A helical minibinder against Cmr5, one mutant at a time

The starting design was a 76-residue minibinder, modelled with its second helix lying along the target and its third helix supplying a smaller patch of contacts. The target was Cmr5, a CRISPR type III-B/RAMP module-associated protein from Cyanophyceae.

Target sequence: MSLDLGDPRAITQPVYEALNGLRSAYNVARDKGQIKAEDYQKRLREQKSQTQELYTFLATWGLMRLRAEEMSRNDWEKPPAEIPLFQRAKKNQEGKREAISCFFECLEKVAKVNNLASEKGIETLNQLKSEDYIGLTGIALAVAKEFSFWADAIYPDIKGGESE

Starting design: NRQAFLFRLTARQRRLFLEFLRRYVKAEKAESLAFVEFIKSGGSKKAYENFKKSQFRFEVEFAIFAEKAREILRQQ

Predicted starting complex, target first:
């Protein structure tokens, strides 16, 4: 792998863009009256909570388990691509799923591992040799640390903390 | 720094470290695959029991790996 992981900006910028993009979509929906205030707050709280917990989850259960957790919340169905993200209120904890999805999209870009963020993510991880898997996990931990750093900056108005 | 740690290992220490790292990764993947099978089964009792057995083994292999890594670090 030739990605320059010694430059913190190589990870910081993609992470900021991913989280800011996710929140901005919800802010637009709120400003247009397309989401109830209660649902907006619930989704952002879930996003912040999951973002803050990514590092600990990875350190405890590993990268493949985190991938599987996002897919389990998606009920293994593909989200309809044409439905805006904020209108997919099908499952409890959707904001947490969104944060995990955002994480894997970002990790895929940073680490340049094809099919990591798609429904083939488990297969992709399973096929990696152990040395490559642990190297990717190291990159994932660095990305998760950046997610935790940006959580307070992106969600300053959201009271953190309570998992659900 | 992970890279600095690995560069300072003797060839024997590196081989040992990688042996237990590979065991740990194998156990982690097995636990994750068992979790997937549990979810796909709709929560069957048999799949749940297999998942929990795999989880216990993963925890054991992680503890073994962590202890070996600490032993190697103390030799630095």
């Amino acid at each position: 792998m030739s990605l320059d992981l010694g430059d913190p900006r190589a990870i910081t910028q993609p992470v900021y863009e991913a989280l800011n993009g996710l929140r901005s979509a919800y802010n637009v929906a709120r400003d247009k009256g397309q989401i109830k205030a209660e649902d907006y707050q619930k989704r952002l709280r879930e996003q912040k909570s999951q973002t803050q917990e990514l590092y600990t989850f990875l350190a405890t259960w590993g990268l493949m388990r985190l991938r599987a957790e996002e897919m389990s919340r998606n009920d293994w169905e593909k989200p309809p691509a044409e439905i805006p993200l904020f209108q997919r209120a099908k499952k409890n904890q959707e904001g947490k799923r969104e944060a995990i999805s955002c994480f894997f999209e970002c990790l895929e870009k940073v680490a340049k591992v094809n099919n990591l963020a798609s429904e083939k993510g488990i297969e992709t991880l399973n096929q990696l040799k152990s040395e490559d898997y642990i190297g990717l996990t190291g990159i994932a931990l660095a990305v998760a640390k950046e997610f935790s750093f940006w959580a307070d900056a992106i969600y300053p108005d959201i009271k953190g903390g309570e998992s659900e | 720094n992970r890279q600095a740690f690995l560069f300072r290992l003797t060839a024997r220490q590196r081989r040992l470290f990688l042996e237990f790292l590979r065991r740990y990764v194998k156990a982690e993947k097995a636990e994750s695959l068992a979790f997937v099978e549990f979810i796909k089964s709709g929560g069957s009792k048999k799949a749940y029991e297999n998942f929990k057995k795999s989880q216990f083994r993963f925890e054991v292999e992680f503890a073994i790996f962590a202890e070996k890594a600490r032993e190697i670090l103390r030799q630095q």

Every structure and binding effect described here was computed, and none was measured. Each mutant was made from the running best and compared with it.

The first mutant was Glu31Gly/Gln55His. The binder's Glu31, in helix 2, formed a salt bridge with the target's Arg65, while Gln55, in helix 3, rested on the target's Trp61. The mutant was far inferior by the score and could not be placed reliably on the target. Glycine removes the charge and tends to loosen a helix, but the histidine may have contributed too.

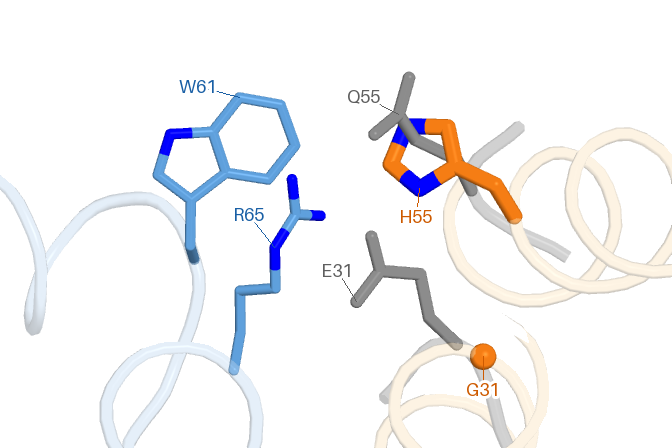
Glu31Gly/Gln55His near the target's Trp61 and Arg65, with old side chains in gray, new ones in orange and target residues in blue. Each close-up shows one of several predicted models, with close polar atoms joined by dashes; only those that persist from model to model count as bonds in the text.

Next came Ser32Ala, in helix 2, where the serine touched the target's Met64 and hydrogen bonded to the backbone of its Arg65. By the score, this mutant was superior, and it became the running best. Alanine lay against both target residues, and the binder's Glu31 now also nestled against Arg65. A small, nonpolar, helix-favoring side chain was apparently worth more here than the hydrogen bond.

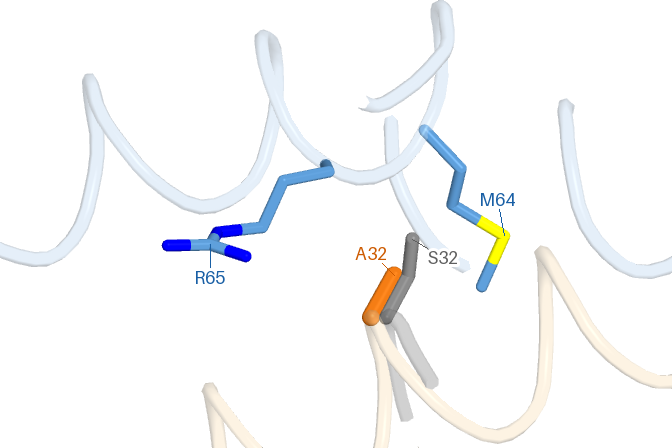
Ser32Ala beside the target's Met64 and Arg65.

Leu21Phe replaced a helix 2 leucine that leaned on the target's Ile134. It proved inferior by the score. The ring kept that contact and also reached the target's Ser130 and Glu131, so touching more residues did not help. Perhaps a bulky aromatic group fitted poorly beside those polar neighbors.

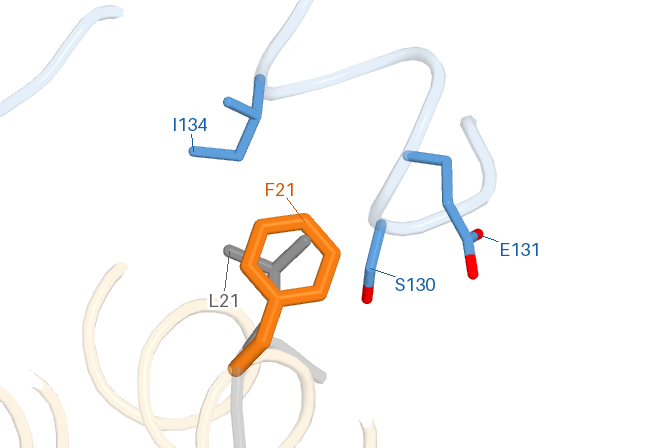
Leu21Phe with the target's Ser130, Glu131 and Ile134.

In helix 3, Phe58Ile changed a ring that sat against the target's Trp61. The score rated this mutant inferior. Isoleucine made no lasting contact with the target. The binder's Glu28 also lost its hold on the target's Gly62 and Leu63 backbone, and Glu31 kept only its salt bridge. The shorter, branched side chain probably could not reach the tryptophan, leaving nearby contacts less well supported.

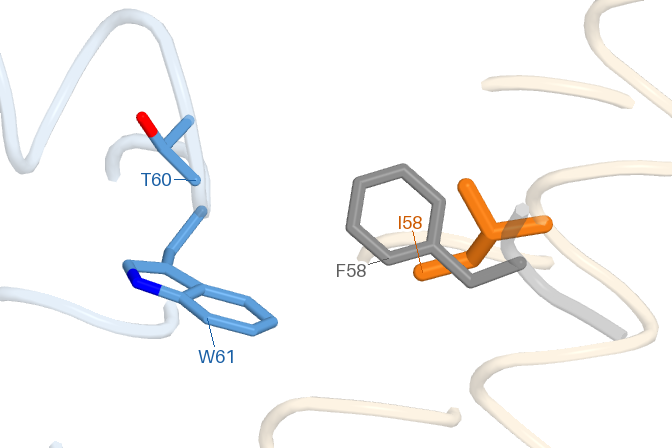
Phe58Ile near the target's Thr60 and Trp61.

Val25Asn altered a helix 2 valine tucked among the target's Ser130, Tyr133 and Ile134. The result was far inferior by the score. Asparagine retained only Tyr133, and the binder's Lys29 let go of the target's Asn126. A polar amide was likely a poor match for this largely hydrophobic spot.

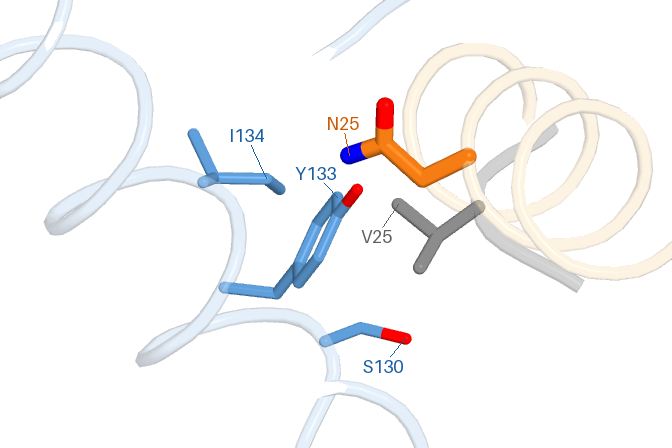
Val25Asn among the target's Ser130, Tyr133 and Ile134.

One turn along, Glu28Leu replaced a glutamate that touched the target's Gly62 and Tyr133 and hydrogen bonded to both Tyr133 and the Leu63 backbone. By the score it was far inferior, and no dependable binding arrangement emerged. Leucine can make neither hydrogen bond, which suggests that the carboxylate helped anchor the helix.

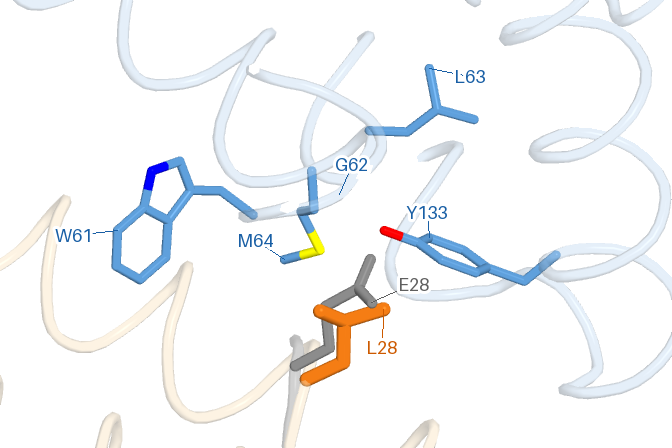
Glu28Leu by the target's Trp61, Gly62, Leu63, Met64 and Tyr133.

Glu31Val/Leu33Arg changed two helix 2 residues, the salt-bridge partner of the target's Arg65 and a leucine resting on its Met64. This pair was far inferior by the score, with its position on the target left uncertain. Losing the charge pair or setting a charge beside the methionine could each have been responsible.

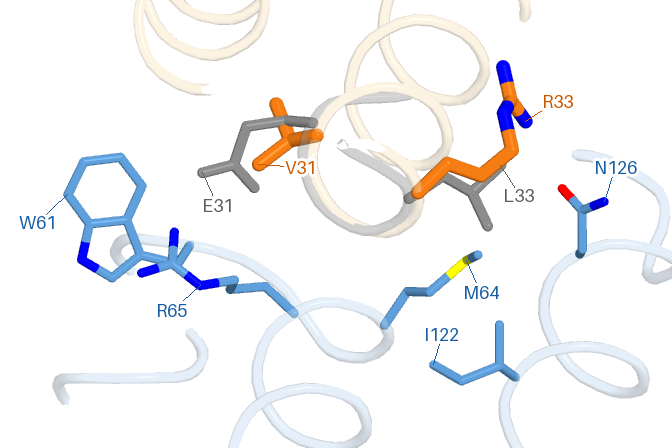
Glu31Val/Leu33Arg, laid onto the earlier design's pose, with the target's Trp61, Met64, Arg65, Ile122 and Asn126.

Arg2Leu/Phe62Lys followed. The binder's Arg2, in helix 1, only grazed the target's Gly135, and its Phe62, in helix 3, had no persistent contact with the target. The mutant was superior by the score, and both changes passed into the running best. Leu2 settled against the target's Glu131, while Lys62 hydrogen bonded to the backbone of its Thr60. These additions at opposite edges of the interface may have steadied it, though neither change was tried alone.

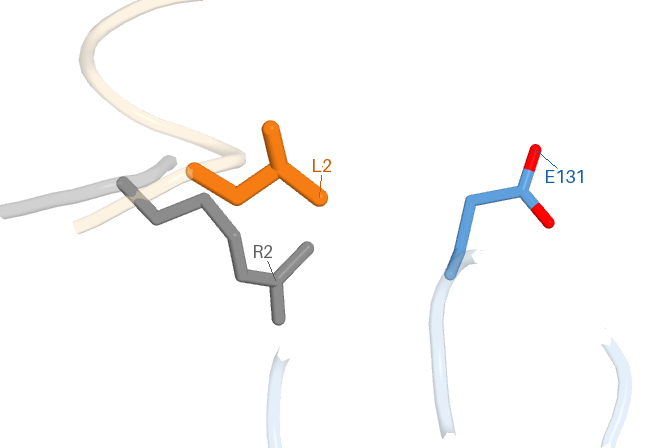
Arg2Leu beside the target's Glu131, with the old binder laid onto the new pose.

In Arg22Asp/Glu59Phe, the helix 2 arginine had touched the target's Ser130 and formed a salt bridge with its Glu131, and the helix 3 glutamate had lain against its Trp61. The score found the mutant about level with the running best, which stayed in place. Asp22 gave up the salt bridge but hydrogen bonded to Ser130, Phe59 stayed on Trp61, and Lys62 gained a hydrogen bond to the target's Ala59 backbone. Gains and losses may have balanced.

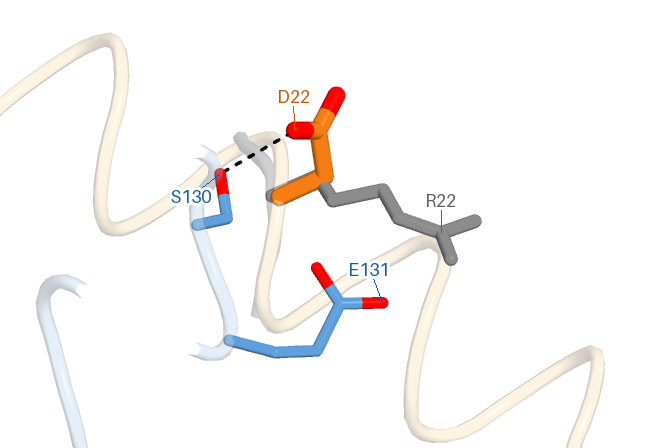
Arg22Asp near the target's Ser130 and Glu131.

Phe17Tyr added a hydroxyl to a helix 2 residue that made no regular contact with the target. By the score, little changed, and the tyrosine was not kept. It too stayed clear of the target, the likely reason it mattered so little, although the binder's Val36 picked up a contact with the target's Met71.

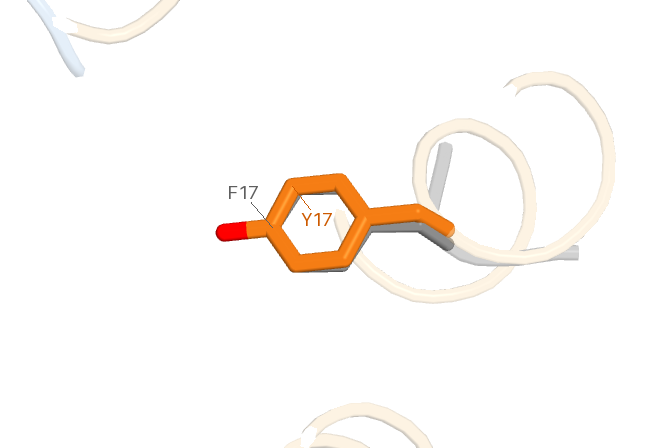
Phe17Tyr, with no target residue close enough to be drawn.

Arg22Asp/Ile39Lys again replaced the arginine that met the target's Ser130 and Glu131, along with an isoleucine farther down helix 2 that touched its Ser72. The mutant was comparable by the score and was set aside. Asp22 once more hydrogen bonded to Ser130, and Lys39 reached the target's Ser72 and Trp76. Lysine's long carbon chain could plausibly stand in for isoleucine, and the salt bridge at position 22 again looked dispensable.

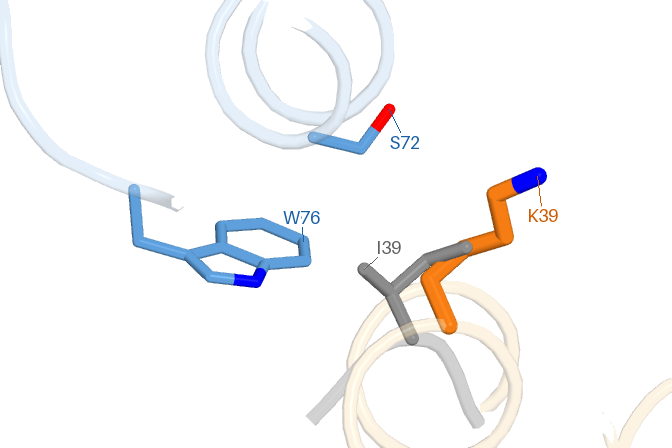
Ile39Lys beside the target's Ser72 and Trp76.

Ser44Ala/Glu59Phe combined a change at a loop serine, which had no steady partner on the target, with one at the glutamate on the target's Trp61. It came out far inferior by the score. Ala44 stayed away from the target, but the binder shifted and Phe59 met the target's Thr60 instead. The binder's Lys29, Phe35 and Ile39 lost contacts with the target's Leu125, Glu69 and Ser72, respectively. Since Glu59Phe had been tolerated alongside Arg22Asp, the loop change or the combination may have been at fault; the contacts did not say which.

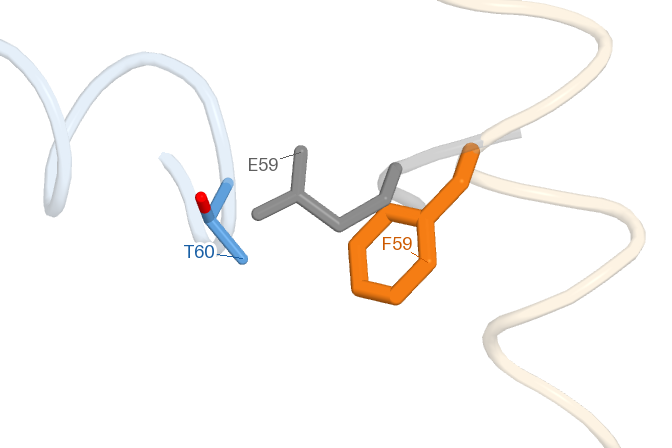
Glu59Phe near the target's Thr60, with the old binder laid onto the new pose.

Val25Phe enlarged the valine seated among the target's Ser130, Tyr133 and Ile134. This was inferior by the score. The ring kept Tyr133 and Ile134 and traded Ser130 for the target's Thr137. Elsewhere, the binder's Glu28 and Val36 gained contacts, but Leu2, Leu18 and Arg22 lost close contacts with the target's Glu131 or Ser130. The larger group may have pried that end away. Taken with the asparagine result, this suggested that both compactness and nonpolar character mattered.

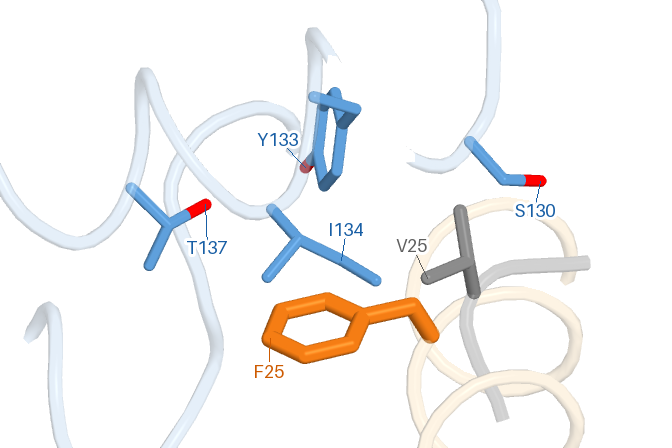
Val25Phe with the target's Ser130, Tyr133, Ile134 and Thr137.

Leu21Trp/Gln55Ala changed the leucine on the target's Ile134 and the glutamine on its Trp61. The score placed it far below the running best. Trp21 still touched Ile134, but Ala55 fell short of the target. Although the binder's Arg22 gained a contact with the target's Glu131, Leu2 and Leu18 lost theirs, and Tyr24 left Ile134. Crowding at one site and a gap at the other could both have contributed.

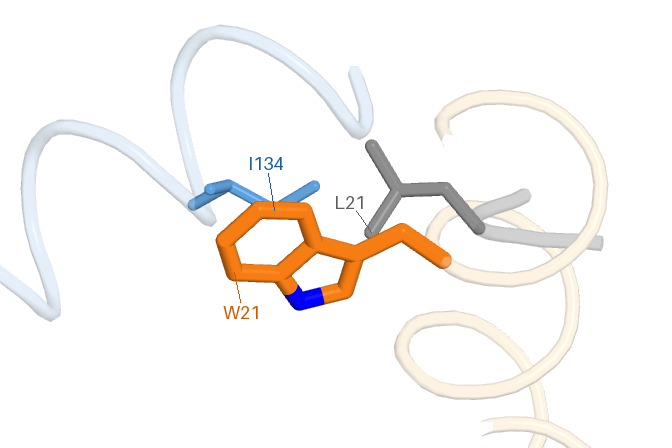
Leu21Trp against the target's Ile134.

Phe58Met returned to the helix 3 ring that lay on the target's Trp61. By the score the two designs were roughly equal, so phenylalanine remained. Methionine preserved the tryptophan contact that isoleucine had lost. The position therefore seemed to need a nonpolar side chain with enough reach, aromatic or otherwise.

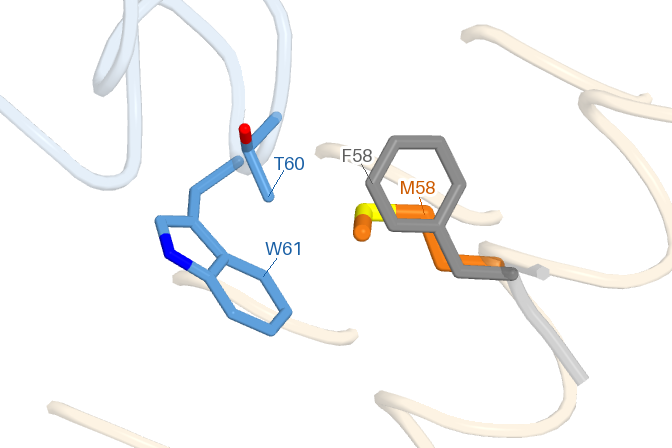
Phe58Met near the target's Thr60 and Trp61.

Lys29Pro replaced a helix 2 lysine that ran along the target's Met64, Asn126 and Tyr133 and hydrogen bonded to the backbones of its Leu125, Asn126 and Leu128. The mutant was far inferior by the score, and the prediction offered no trustworthy placement. Proline cannot donate those hydrogen bonds and tends to kink a helix, so it probably harmed both the interface and the fold.

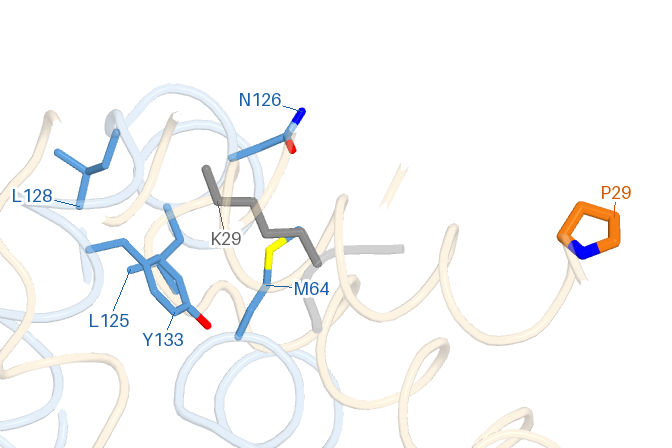
Lys29Pro, laid onto the earlier design's pose, with the target's Met64, Leu125, Asn126, Leu128 and Tyr133.

Leu21Phe/Glu28Asp changed the leucine on the target's Ile134 and the glutamate bonded to its Tyr133 and Leu63 backbone. By the score this pair was far inferior, and where it sat on the target was unresolved. Leu21Phe alone had cost less in an earlier design, which cast suspicion on the aspartate. It keeps the charge but is one carbon shorter, perhaps too short for those hydrogen bonds.

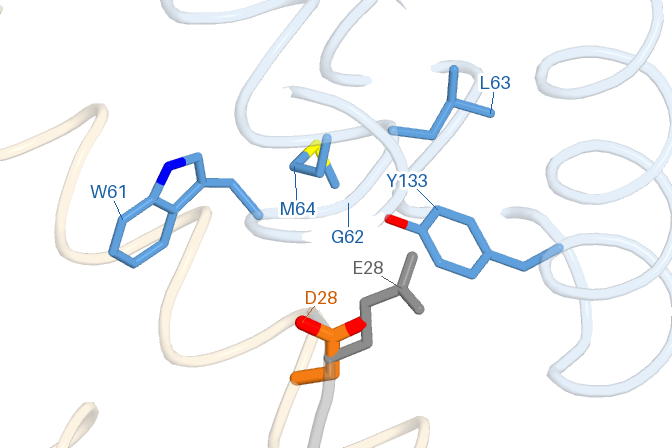
Glu28Asp by the target's Trp61, Gly62, Leu63, Met64 and Tyr133.

Leu33Tyr replaced the helix 2 leucine resting on the target's Met64. The score judged it inferior. Tyrosine kept Met64 and extended to the target's Ile122 and Asn126, while the binder's Val36 gained the target's Met71. These added contacts did not explain the decline.

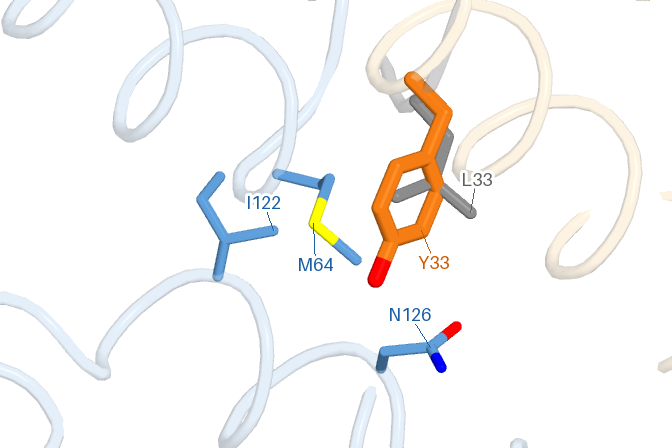
Leu33Tyr with the target's Met64, Ile122 and Asn126.

The best design overall carried Arg2Leu/Ser32Ala/Phe62Lys. It was far superior to the start by the score, and its interface was predicted with confidence.

Final design: NLQAFLFRLTARQRRLFLEFLRRYVKAEKAEALAFVEFIKSGGSKKAYENFKKSQFRFEVEKAIFAEKAREILRQQ

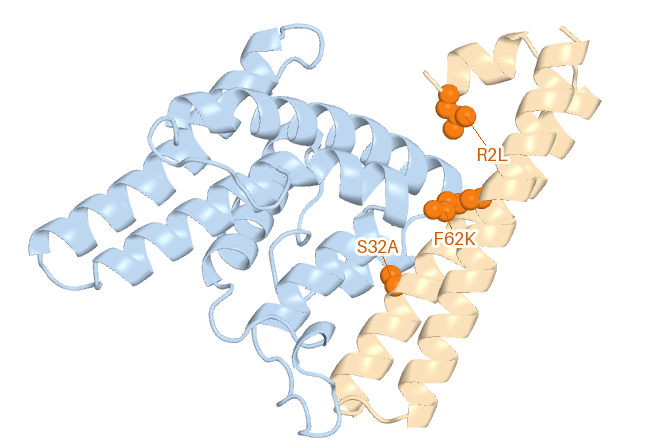
The final complex, with the target in pale blue, the binder in pale orange and the side chains that differ from the start as orange spheres.

For this target, the predictions favored a binder anchored through the middle of helix 2. That meant a full-length glutamate at binder position 28 for the target's Tyr133 and Leu63 backbone, and a lysine at 29 for the backbone of the target's Leu125, Asn126 and Leu128. Around these, they favored modest nonpolar side chains: leucine at 21 and valine at 25 against the target's Ile134, and alanine at 32 and leucine at 33 against its Met64. The binder's Glu31, Phe35 and Phe51 surrounded the target's Arg65, though Glu31 was changed only in pairs and the two rings were never varied.

On helix 3, the predictions favored covering the target's Trp61 with phenylalanine or methionine at 58, and probably keeping glutamine at 55. Leu2 and Lys62 were favored together at the binder's edges, while its positions 17, 22 and 39 appeared tolerant of the changes tried. The things to avoid, by these predictions, were aromatic bulk at 21, 25 or 33, a polar amide at 25, a shortened or nonpolar side chain at 28, proline at 29, and a short, branched residue at 58.